# Mutating a minibinder against a tick paired domain-containing protein

The target is a paired domain-containing protein from Ixodidae: MPPYVPLEQRQRIVELSLQGWSQRAICRLMNRSRAAVSRIIRTYRDHGGSLADRERSGRPGATDTETDSLIVACVVVDPFIDAKEIRRELQLDVSLSTIRRRLREAGLRGCVAAQKPQLTERQRQLRLEFARSVEGCTVEEWGEVIFTDESTFSSRWDQQRHVWRPMNCRYLPEYCHNVLSSGRCAVSAWGAISKEGLCPLVRINGSFTASAYCRLLQEVLVPYALEGPFEDGCYQLQHDRSPIHTARMVATVLENLAIRTLPWPPVGADLNPIENVWGIVKSRLSARRLSSATSEALWQAVSEEWERLRLTPEVVVRLYESMPRRVQAVIAANGNLTRY

The starting binder is: SDDDEDDRDLKKARRKYDYILKMYNRGLFKPGMAMRLLDKSQEQVEDLIKDVKERAKVKKSGGKAKERREKLLKAAEELVREIEKAKEELKKQQ

In silico complex, binder last:
């Protein structure tokens, strides 16, 4: 007897198939056999294509779950997009307040934009040279790149927070950001995204050294690629130019593993789509108000938000689709930092 | 087509198998990881064989298509045997 697949997972498999995902990709995302996925999709089609025949009472919400995910993806790709632009881009027939409400329900809040670092002339030129070298890359060609990065999460957000408040109410408790000094903790992680979604998140314990990175490449990155999105080993690794990534021992391991690297420019965060994933995780953690978490509880919360995003593949699809636009934005900015 | 996809899938499986052994022989993969990856590779090839055989029961074909399918199955079955042999060699070394 084949293993039973819960109804929720069967529904998710069907949703992914209707969105155009290949069965092989669905198998990897859902950790299910090809036979099980094929059977579920065939069963859905054989039964008329509907899983919900019951009468609906009352009015449904103004947007469905798929639309809500697309709204979130728009903000993930472009944090500066406003609700009017989202409505226009997705051709939605709902109010701007509905769109803003869906964003708040997803844990996204309006924030003061961080000031951009000032680039040296050399950094600007290197950014422009990179962008021109990849100007012709299609979304499919970007799909051969695994984007990676490290990030640190804390129970207190070191970022300045802004609150919507009435005049002369600055110090009322409901408009102040409260932080418990005894509850501060931090965890660091390494993450990756591929054309098929978010890679498993790896906790960094202690100092992140070149030797630890070499082990991560051998024990995490390569097996992930081989077990999933790049069965033939044909991918490019993106990582920034940090001293850890450029260490001689790392270069040797990359050569021995036959890993091709994408020659990333300095100050390349606006080109790196994983930065958007970090941003939404941090925003969602902030909305959870983790005030006294231990590092273990914080890690659990980070892991939960990462998994929630992993099960929303529309986000990654939009991020990869943004790559040609990010490249053109750098070119249009003559190598300067972009809105991305 | 299904046939082109099958040929591509087998080619990818062969490359993956060769890579796993190469990295193990270079000392870059620990025996446990190499074994796990070989297990997964074998499963993927066996699933390909099963899918091809099941499609052949439903879709009748002859001539060049039948010969192409038989050639693919023979190559895939040989790869499975190679993977099994490699897994046995890894067990002996532990």
């Amino acid at each position: 007897m084949p293993p039973y697949v819960p109804l929720e997972q069967r529904q998710r498999i069907v949703e992914l198939s209707l969105q155009g995902w290949s069965q092989r990709a669905i198998c990897r995302l859902m950790n299910r056999s090809r036979a099980a996925v094929s059977r579920i999709i065939r069963t859905y089609r054989d039964h008329g294509g509907s899983l919900a025949d019951r009468e609906r009472s009352g009015r449904p919400g103004a947007t469905d779950t798929e639309t809500d995910s697309l709204i979130v993806a728009c903000v993930v790709v472009d944090p500066f997009i406003d609700a009017k632009e989202i409505r226009r881009e997705l051709q939605l027939d709902v109010s701007l307040s509905t769109i803003r409400r869906r964003l708040r329900e997803a844990g996204l809040r309006g924030c003061v934009a961080a000031q951009k670092p000032q680039l040296t002339e050399r950094q600007r030129q290197l950014r422009l040279e990179f962008a021109r070298s990849v100007e012709g890359c299609t979304v499919e060609e970007w799909g051969e790149v695994i984007f990676t990065d490290e990030s640190t999460f804390s129970s207190r957000w070191d970022q300045q927070r802004h609150v919507w408040r009435p005049m002369n109410c600055r110090y009322l408790p409901e408009y102040c950001h409260n932080v418990l000094s005894s509850g501060r903790c931090a965890v660091s992680a390494w993450g990756a995204i591929s054309k098929e979604g978010l890679c498993p998140l790896v906790r960094i314990n202690g100092s992140f050294t070149a030797s630890a990175y070499c082990r991560l490449l051998q024990e995490v990155l390569v097996p992930y690629a081989l077990e999933g999105p790049f069965e033939d080993g044909c991918y490019q690794l993106q990582h920034d130019r940090s001293p850890i990534h450029t260490a001689r021992m790392v270069a040797t391991v990359l050569e021995n593993l036959a890993i091709r690297t994408l020659p990333w420019p300095p100050v390349g965060a606006d080109l790196n789509p994983i930065e958007n994933v970090w941003g939404i995780v941090k925003s969602r953690l902030s909305a959870r108000r983790l005030s006294s978490a231990t590092s273990e509880a914080l890690w659990q919360a980070v892991s939960e938000e990462w998994e929630r995003l992993r099960l929303t593949p529309e986000v990654v699809v939009r991020l990869y689709e943004s790559m040609p636009r990010r490249v053109q934005a750098v070119i249009a900015a003559n190598g300067n930092l972009t809105r991305y | 087509s299904d046939d082109d996809e099958d040929d591509r899938d087998l080619k990818k499986a062969r490359r993956k198998y060769d890579y796993i052994l190469k990295m193990y022989n270079r000392g870059l993969f620990k025996p446990g990881m190499a074994m796990r990856l070989l297990d997964k590779s074998q499963e993927q090839v066996e699933d390909l064989i099963k899918d091809v055989k099941e499609r052949a029961k439903v879709k009748k074909s002859g001539g060049k298509a039948k010969e192409r399918r038989e050639k693919l199955l023979k190559a895939a079955e040989e790869l499975v045997r190679e993977i099994e042999k490699a897994k046995e060699e890894l067990k002996k070394q532990q």

All structures and binding outcomes here are computational predictions, and none has been measured.

1. What happens if the binder's first helix takes Y19W and M23E together? The pair is predicted to be very harmful. In the starting binder, Tyr19 rests against the target's Val222, Leu226 and Leu257 and hydrogen-bonds to the Leu257 backbone, while Met23 also leans on Leu257. The mutant cannot be placed reliably. A bulkier ring or a charge may suit this hydrophobic patch poorly, but the two effects cannot be separated.

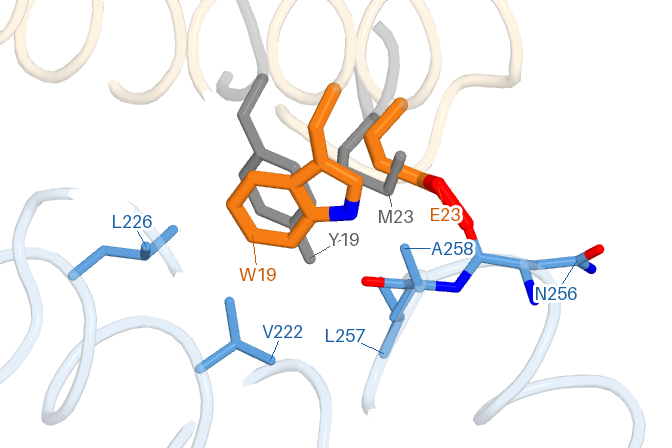
Y19W and M23E, with old side chains in gray, new ones in orange, and target residues including Val222, Leu226 and Leu257 in blue. Only one of the repeated predictions is pictured each time, with dashes for its possible hydrogen bonds; only those that persist from model to model count as bonds in the text.

2. What about a smaller ring, Y19H, along with E5Y? This is predicted to be harmless but no gain, so the starting binder stays. Binder position 5 makes no lasting contact either way. His19 keeps the target's Leu226 but gives up Val222 and Leu257, while the binder's Lys12 and Lys16 pick up the target's Glu231 and Asp232, respectively. Gains and losses may roughly cancel.

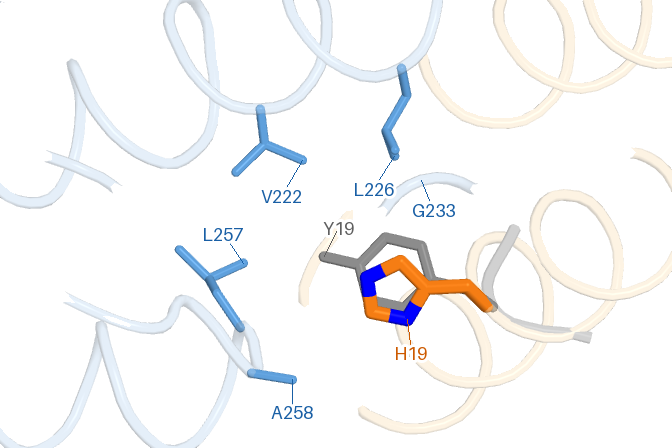
Y19H with target residues including Val222, Leu226 and Leu257.

3. What does a proline, A13P, do in the first helix? It is predicted to be very helpful, and this becomes the best design so far. Ala13 has no stable target contact, and Pro13 only grazes the target's Glu231. Its neighbors gain more: Lys12 meets the target's Glu231, Arg15 meets Cys234, and Lys16 hydrogen-bonds to the Phe230 backbone. Proline restricts the backbone and often bends a helix, so it may present these binder side chains better to the target's loop.

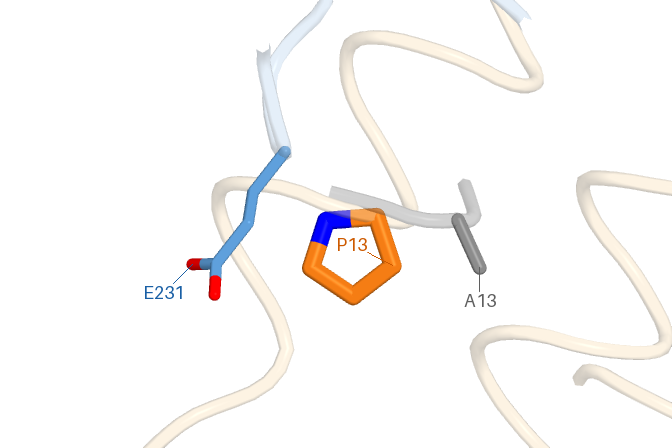
A13P beside the target's Glu231.

4. With Pro13 in place, how does K40A in the second helix fare? The prediction is that it is very harmful. The binder's Lys40 lies against the target's Glu227, a contact that alanine does not hold in this design. The loop contacts that arrived with Pro13 also vanish, suggesting that a change here can shift how the first helix sits.

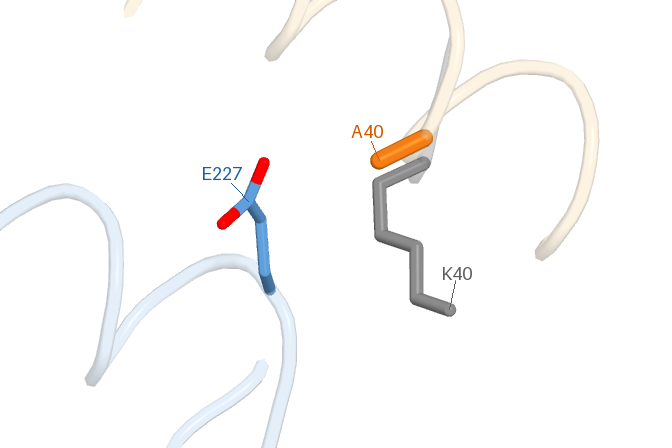
K40A beside the target's Glu227.

5. How do K12H and L28V work out together? They are predicted to be highly harmful. In the best design so far, Lys12 lies along the target's Glu231 and Asp232, and Leu28, in a binder loop, covers the target's Asn256 and Leu257. No dependable complex emerges for the mutant. Losing positive charge, losing hydrophobic reach, or both could be responsible.

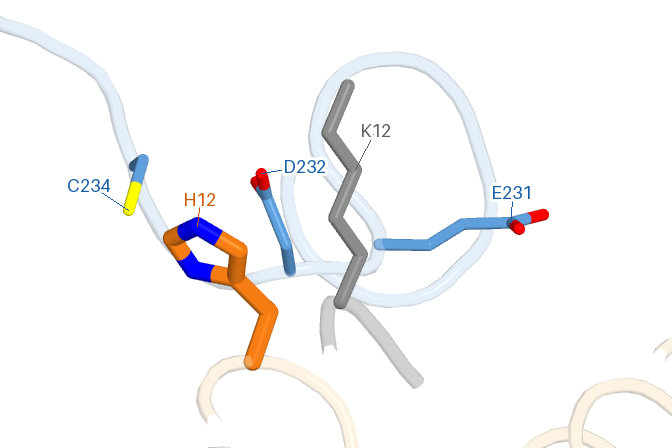
K12H with the target's Glu231, Asp232 and Cys234.

6. What if binder position 40 takes a branched side chain, K40V? The mutation is predicted to be neutral and is not kept. Valine touches the target's Glu227 as lysine does, so that contact seems not to need a positive charge. Elsewhere, the binder's Lys12 gains a salt bridge to the target's Glu231, while its Met33 slips off the target's Val222.

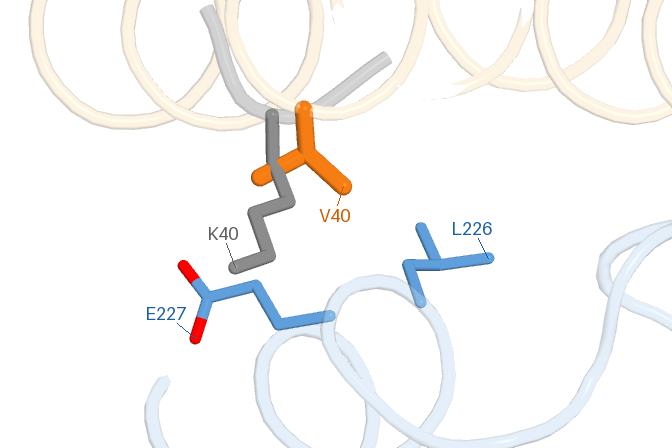
K40V with the target's Leu226 and Glu227.

7. And arginine at the same place, K40R? This one is predicted to be harmful. Arg40 preserves the contact with the target's Glu227 and adds a hydrogen bond to its backbone. The contacts do not explain the decline, and an extra hydrogen bond evidently does not guarantee a better design.

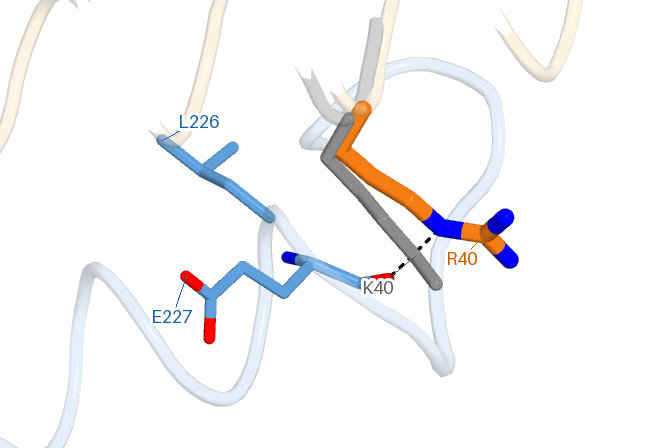
K40R with the target's Leu226 and Glu227.

8. What comes of two valines in the first helix, K12V and I20V? The combination is predicted to be very harmful. Val12 still touches the target's Glu231 and Asp232 but cannot complement their charge, and Val20 loses isoleucine's faint contact with the target's Leu226. The binder's Lys16 gains a salt bridge to Glu231 yet lets go of the target's Phe230 and Asp232, and its Arg15 leaves the target's Cys234. Either mutation might unsettle the fit along this loop.

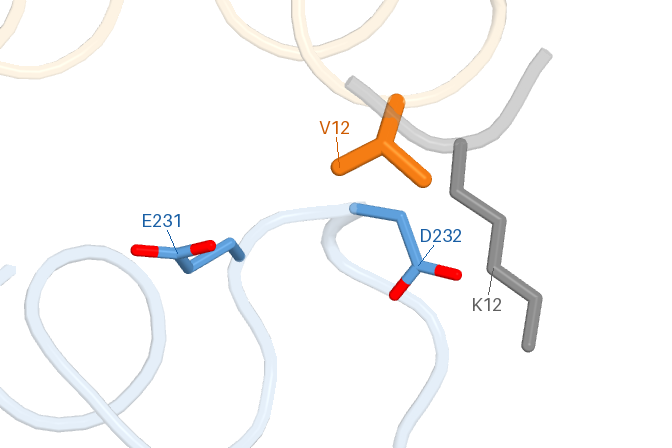
K12V with the target's Glu231 and Asp232.

9. Does reversing a charge in the third helix, K91E, matter? It is predicted to be harmless, with no benefit, and is not carried forward. Neither lysine nor glutamate engages the target from here, which probably explains the indifference.

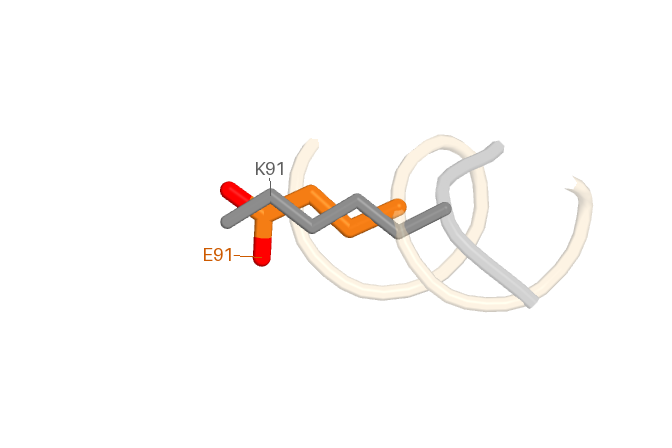
K91E, with no target residue near enough to draw.

10. What about the charge reversal K12E, paired with K40L? Predictions rate the pair as very harmful. The binder's Lys12 sits against the target's Glu231 and Asp232, and its Lys40 against Glu227, whereas the mutant has no trustworthy placement. Repulsion between Glu12 and the acidic loop is plausible, though the leucine may contribute too.

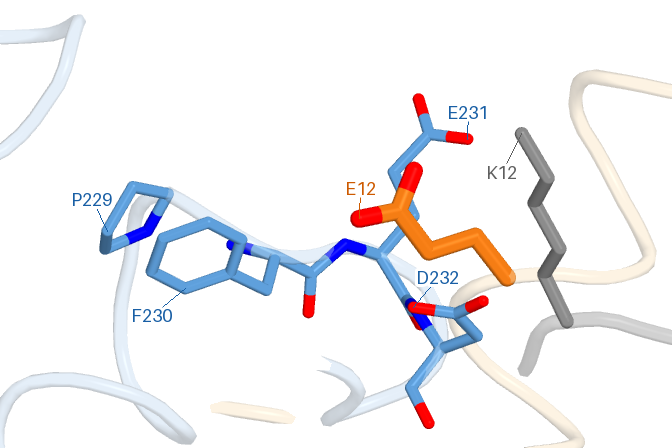
K12E, laid onto the earlier design's pose, with the target's Pro229, Phe230, Glu231 and Asp232.

11. How does the binder respond to Y19L alone? The mutation is predicted to be strongly harmful. Tyr19 contacts the target's Leu226 and Leu257 and hydrogen-bonds to the latter's backbone, whereas Leu19 touches only the target's Gly233. The binder's Met33 also loses the target's Val222. Since histidine is tolerated here in design 2, a flat ring of suitable size may matter more than hydrophobicity alone.

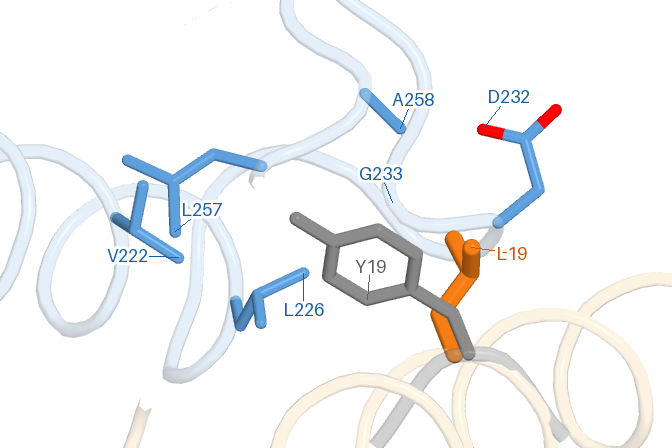
Y19L with target residues including Leu226, Gly233 and Leu257.

12. What follows from R26M, in the first helix, and F29M, in the loop after it? Together they are predicted to be very harmful. Met26 touches the target's Asn256 but lacks arginine's hydrogen bond to its backbone. Phe29 nestles against the target's Val222 and Leu226, while Met29 merely brushes Val222. Although the binder's Tyr19 picks up Val222, the loop contacts gained with Pro13 disappear. Either mutation could account for the decline.

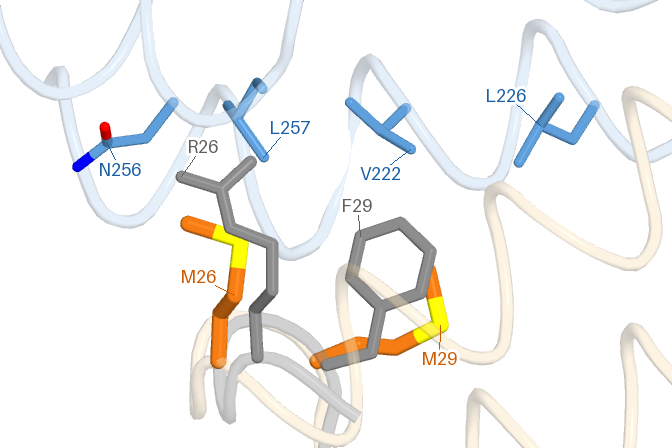
R26M and F29M with the target's Val222, Leu226, Asn256 and Leu257.

13. In the second helix, what do R36A and L37M bring? Their predicted effect is severely harmful. The binder's Arg36 forms a salt bridge with the target's Glu227, and its Leu37 fits against the target's Pro223, Leu226 and Glu227. Where the mutant sits is uncertain. Alanine cannot make that bridge and methionine may fit less snugly, but neither is tested alone.

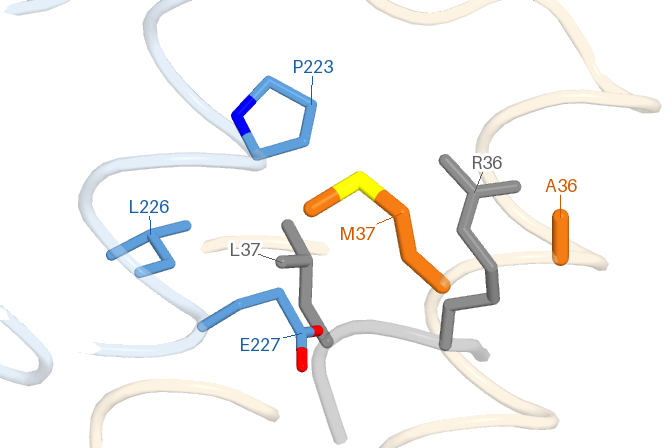
R36A and L37M with the target's Pro223, Leu226 and Glu227.

14. What does F29T do by itself? It is predicted to be very harmful. The binder's Phe29 covers the target's Val222 and Leu226, and with threonine no convincing bound arrangement appears. A small polar side chain probably cannot replace the ring's broad hydrophobic face, which fits the weak contact that methionine makes here.

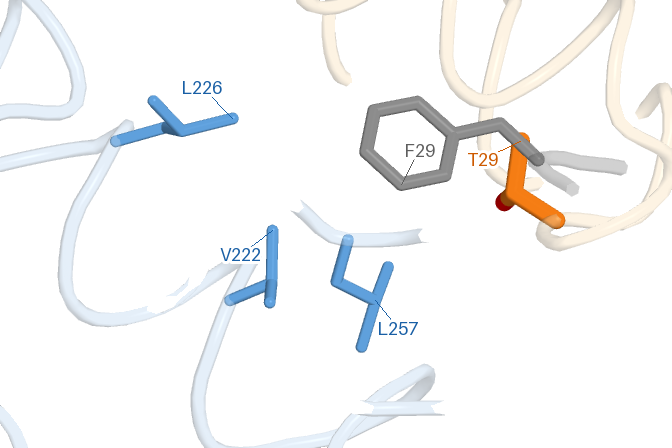
F29T with the target's Val222, Leu226 and Leu257.

15. How do two glutamates, K16E and L28E, fare? They too are predicted to be very harmful. The binder's Lys16 hydrogen-bonds to the target's backbone at Leu226 and Phe230 and lies against Glu231 and Asp232, while its Leu28 rests on the target's Asn256 and Leu257. The mutant cannot be positioned with confidence. Glutamate cannot donate those bonds, may be repelled by the loop, and is a poor substitute for leucine, so either site could be at fault.

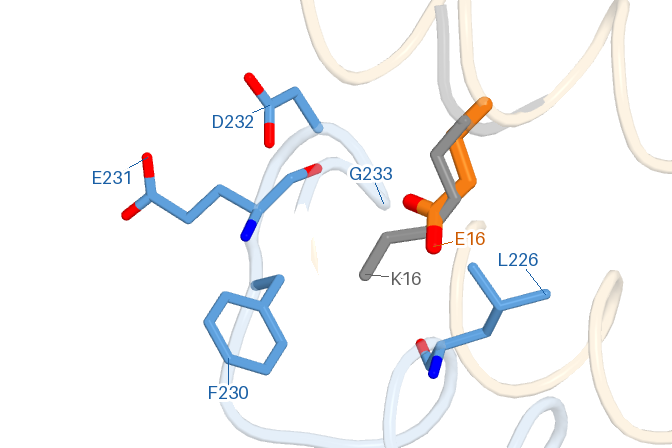
K16E, laid onto the earlier design's pose, with target residues including Leu226, Phe230, Glu231 and Asp232.

16. What if K30E, in the binder's loop, accompanies K40A? The pair is predicted to be helpful and is kept. Lys30 only skims the target's Glu219, and Glu30 has no persistent contact. This time Ala40 holds on to the target's Glu227, the binder's Arg36 settles against it too, and its Gln44 reaches the target's Glu231. Since K40A alone is very harmful in design 4, K30E makes the difference between those two designs. Its own contacts do not show why, though it may let the second helix sit differently. K30E alone remains untested.

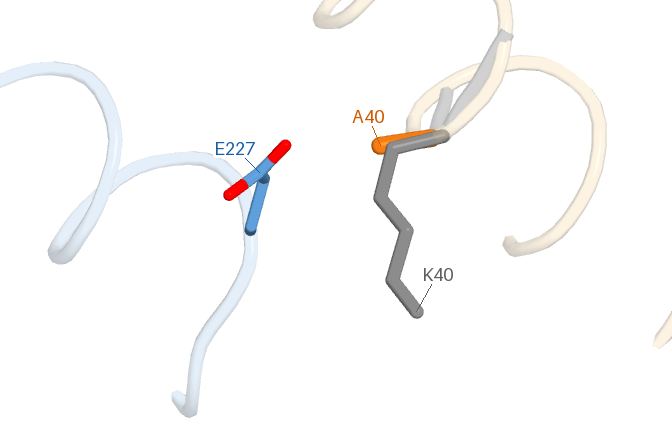
K40A next to the target's Glu227.

The best design overall carries A13P, K30E and K40A, and is predicted to be far better than the start, with a confidently modelled interface: SDDDEDDRDLKKPRRKYDYILKMYNRGLFEPGMAMRLLDASQEQVEDLIKDVKERAKVKKSGGKAKERREKLLKAAEELVREIEKAKEELKKQQ

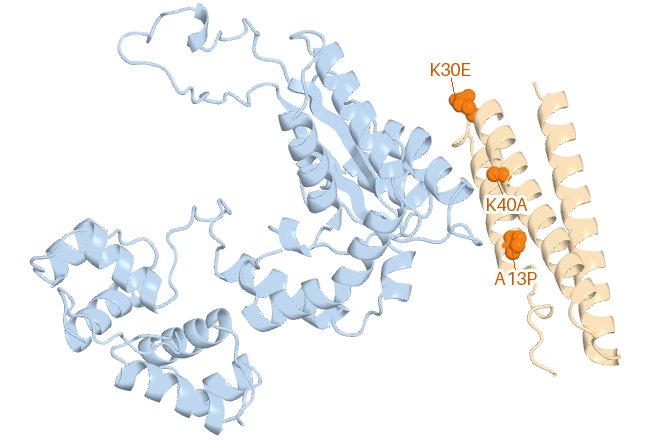
The final complex, with the target in pale blue, the binder in pale orange, and side chains that differ from the start as orange spheres.

So what does this target want from a binder? Over the target's hydrophobic Val222, Pro223, Leu226 and Leu257, the predictions favor the binder's aromatic Tyr19 and Phe29, each supported by a single mutation. Nonpolar Met23, Leu28, Met33 and Leu37 surround them, and the binder's Arg26 hydrogen-bonds to the backbone of the target's Asn256. Facing the target's acidic Glu227, Glu231 and Asp232, the favored binder offers long, positive side chains at Lys12, Arg15, Lys16 and Arg36, although that evidence comes from contacts and paired mutations.

The predictions also favor the binder's Pro13, apparently for positioning its neighbors, and Glu30 together with Ala40. They argue against leucine at binder position 19, threonine at 29, arginine at 40, and Ala40 without Glu30. More tentatively, they disfavor removing the positive charges that face the acidic loop or placing glutamates against the hydrophobic patch.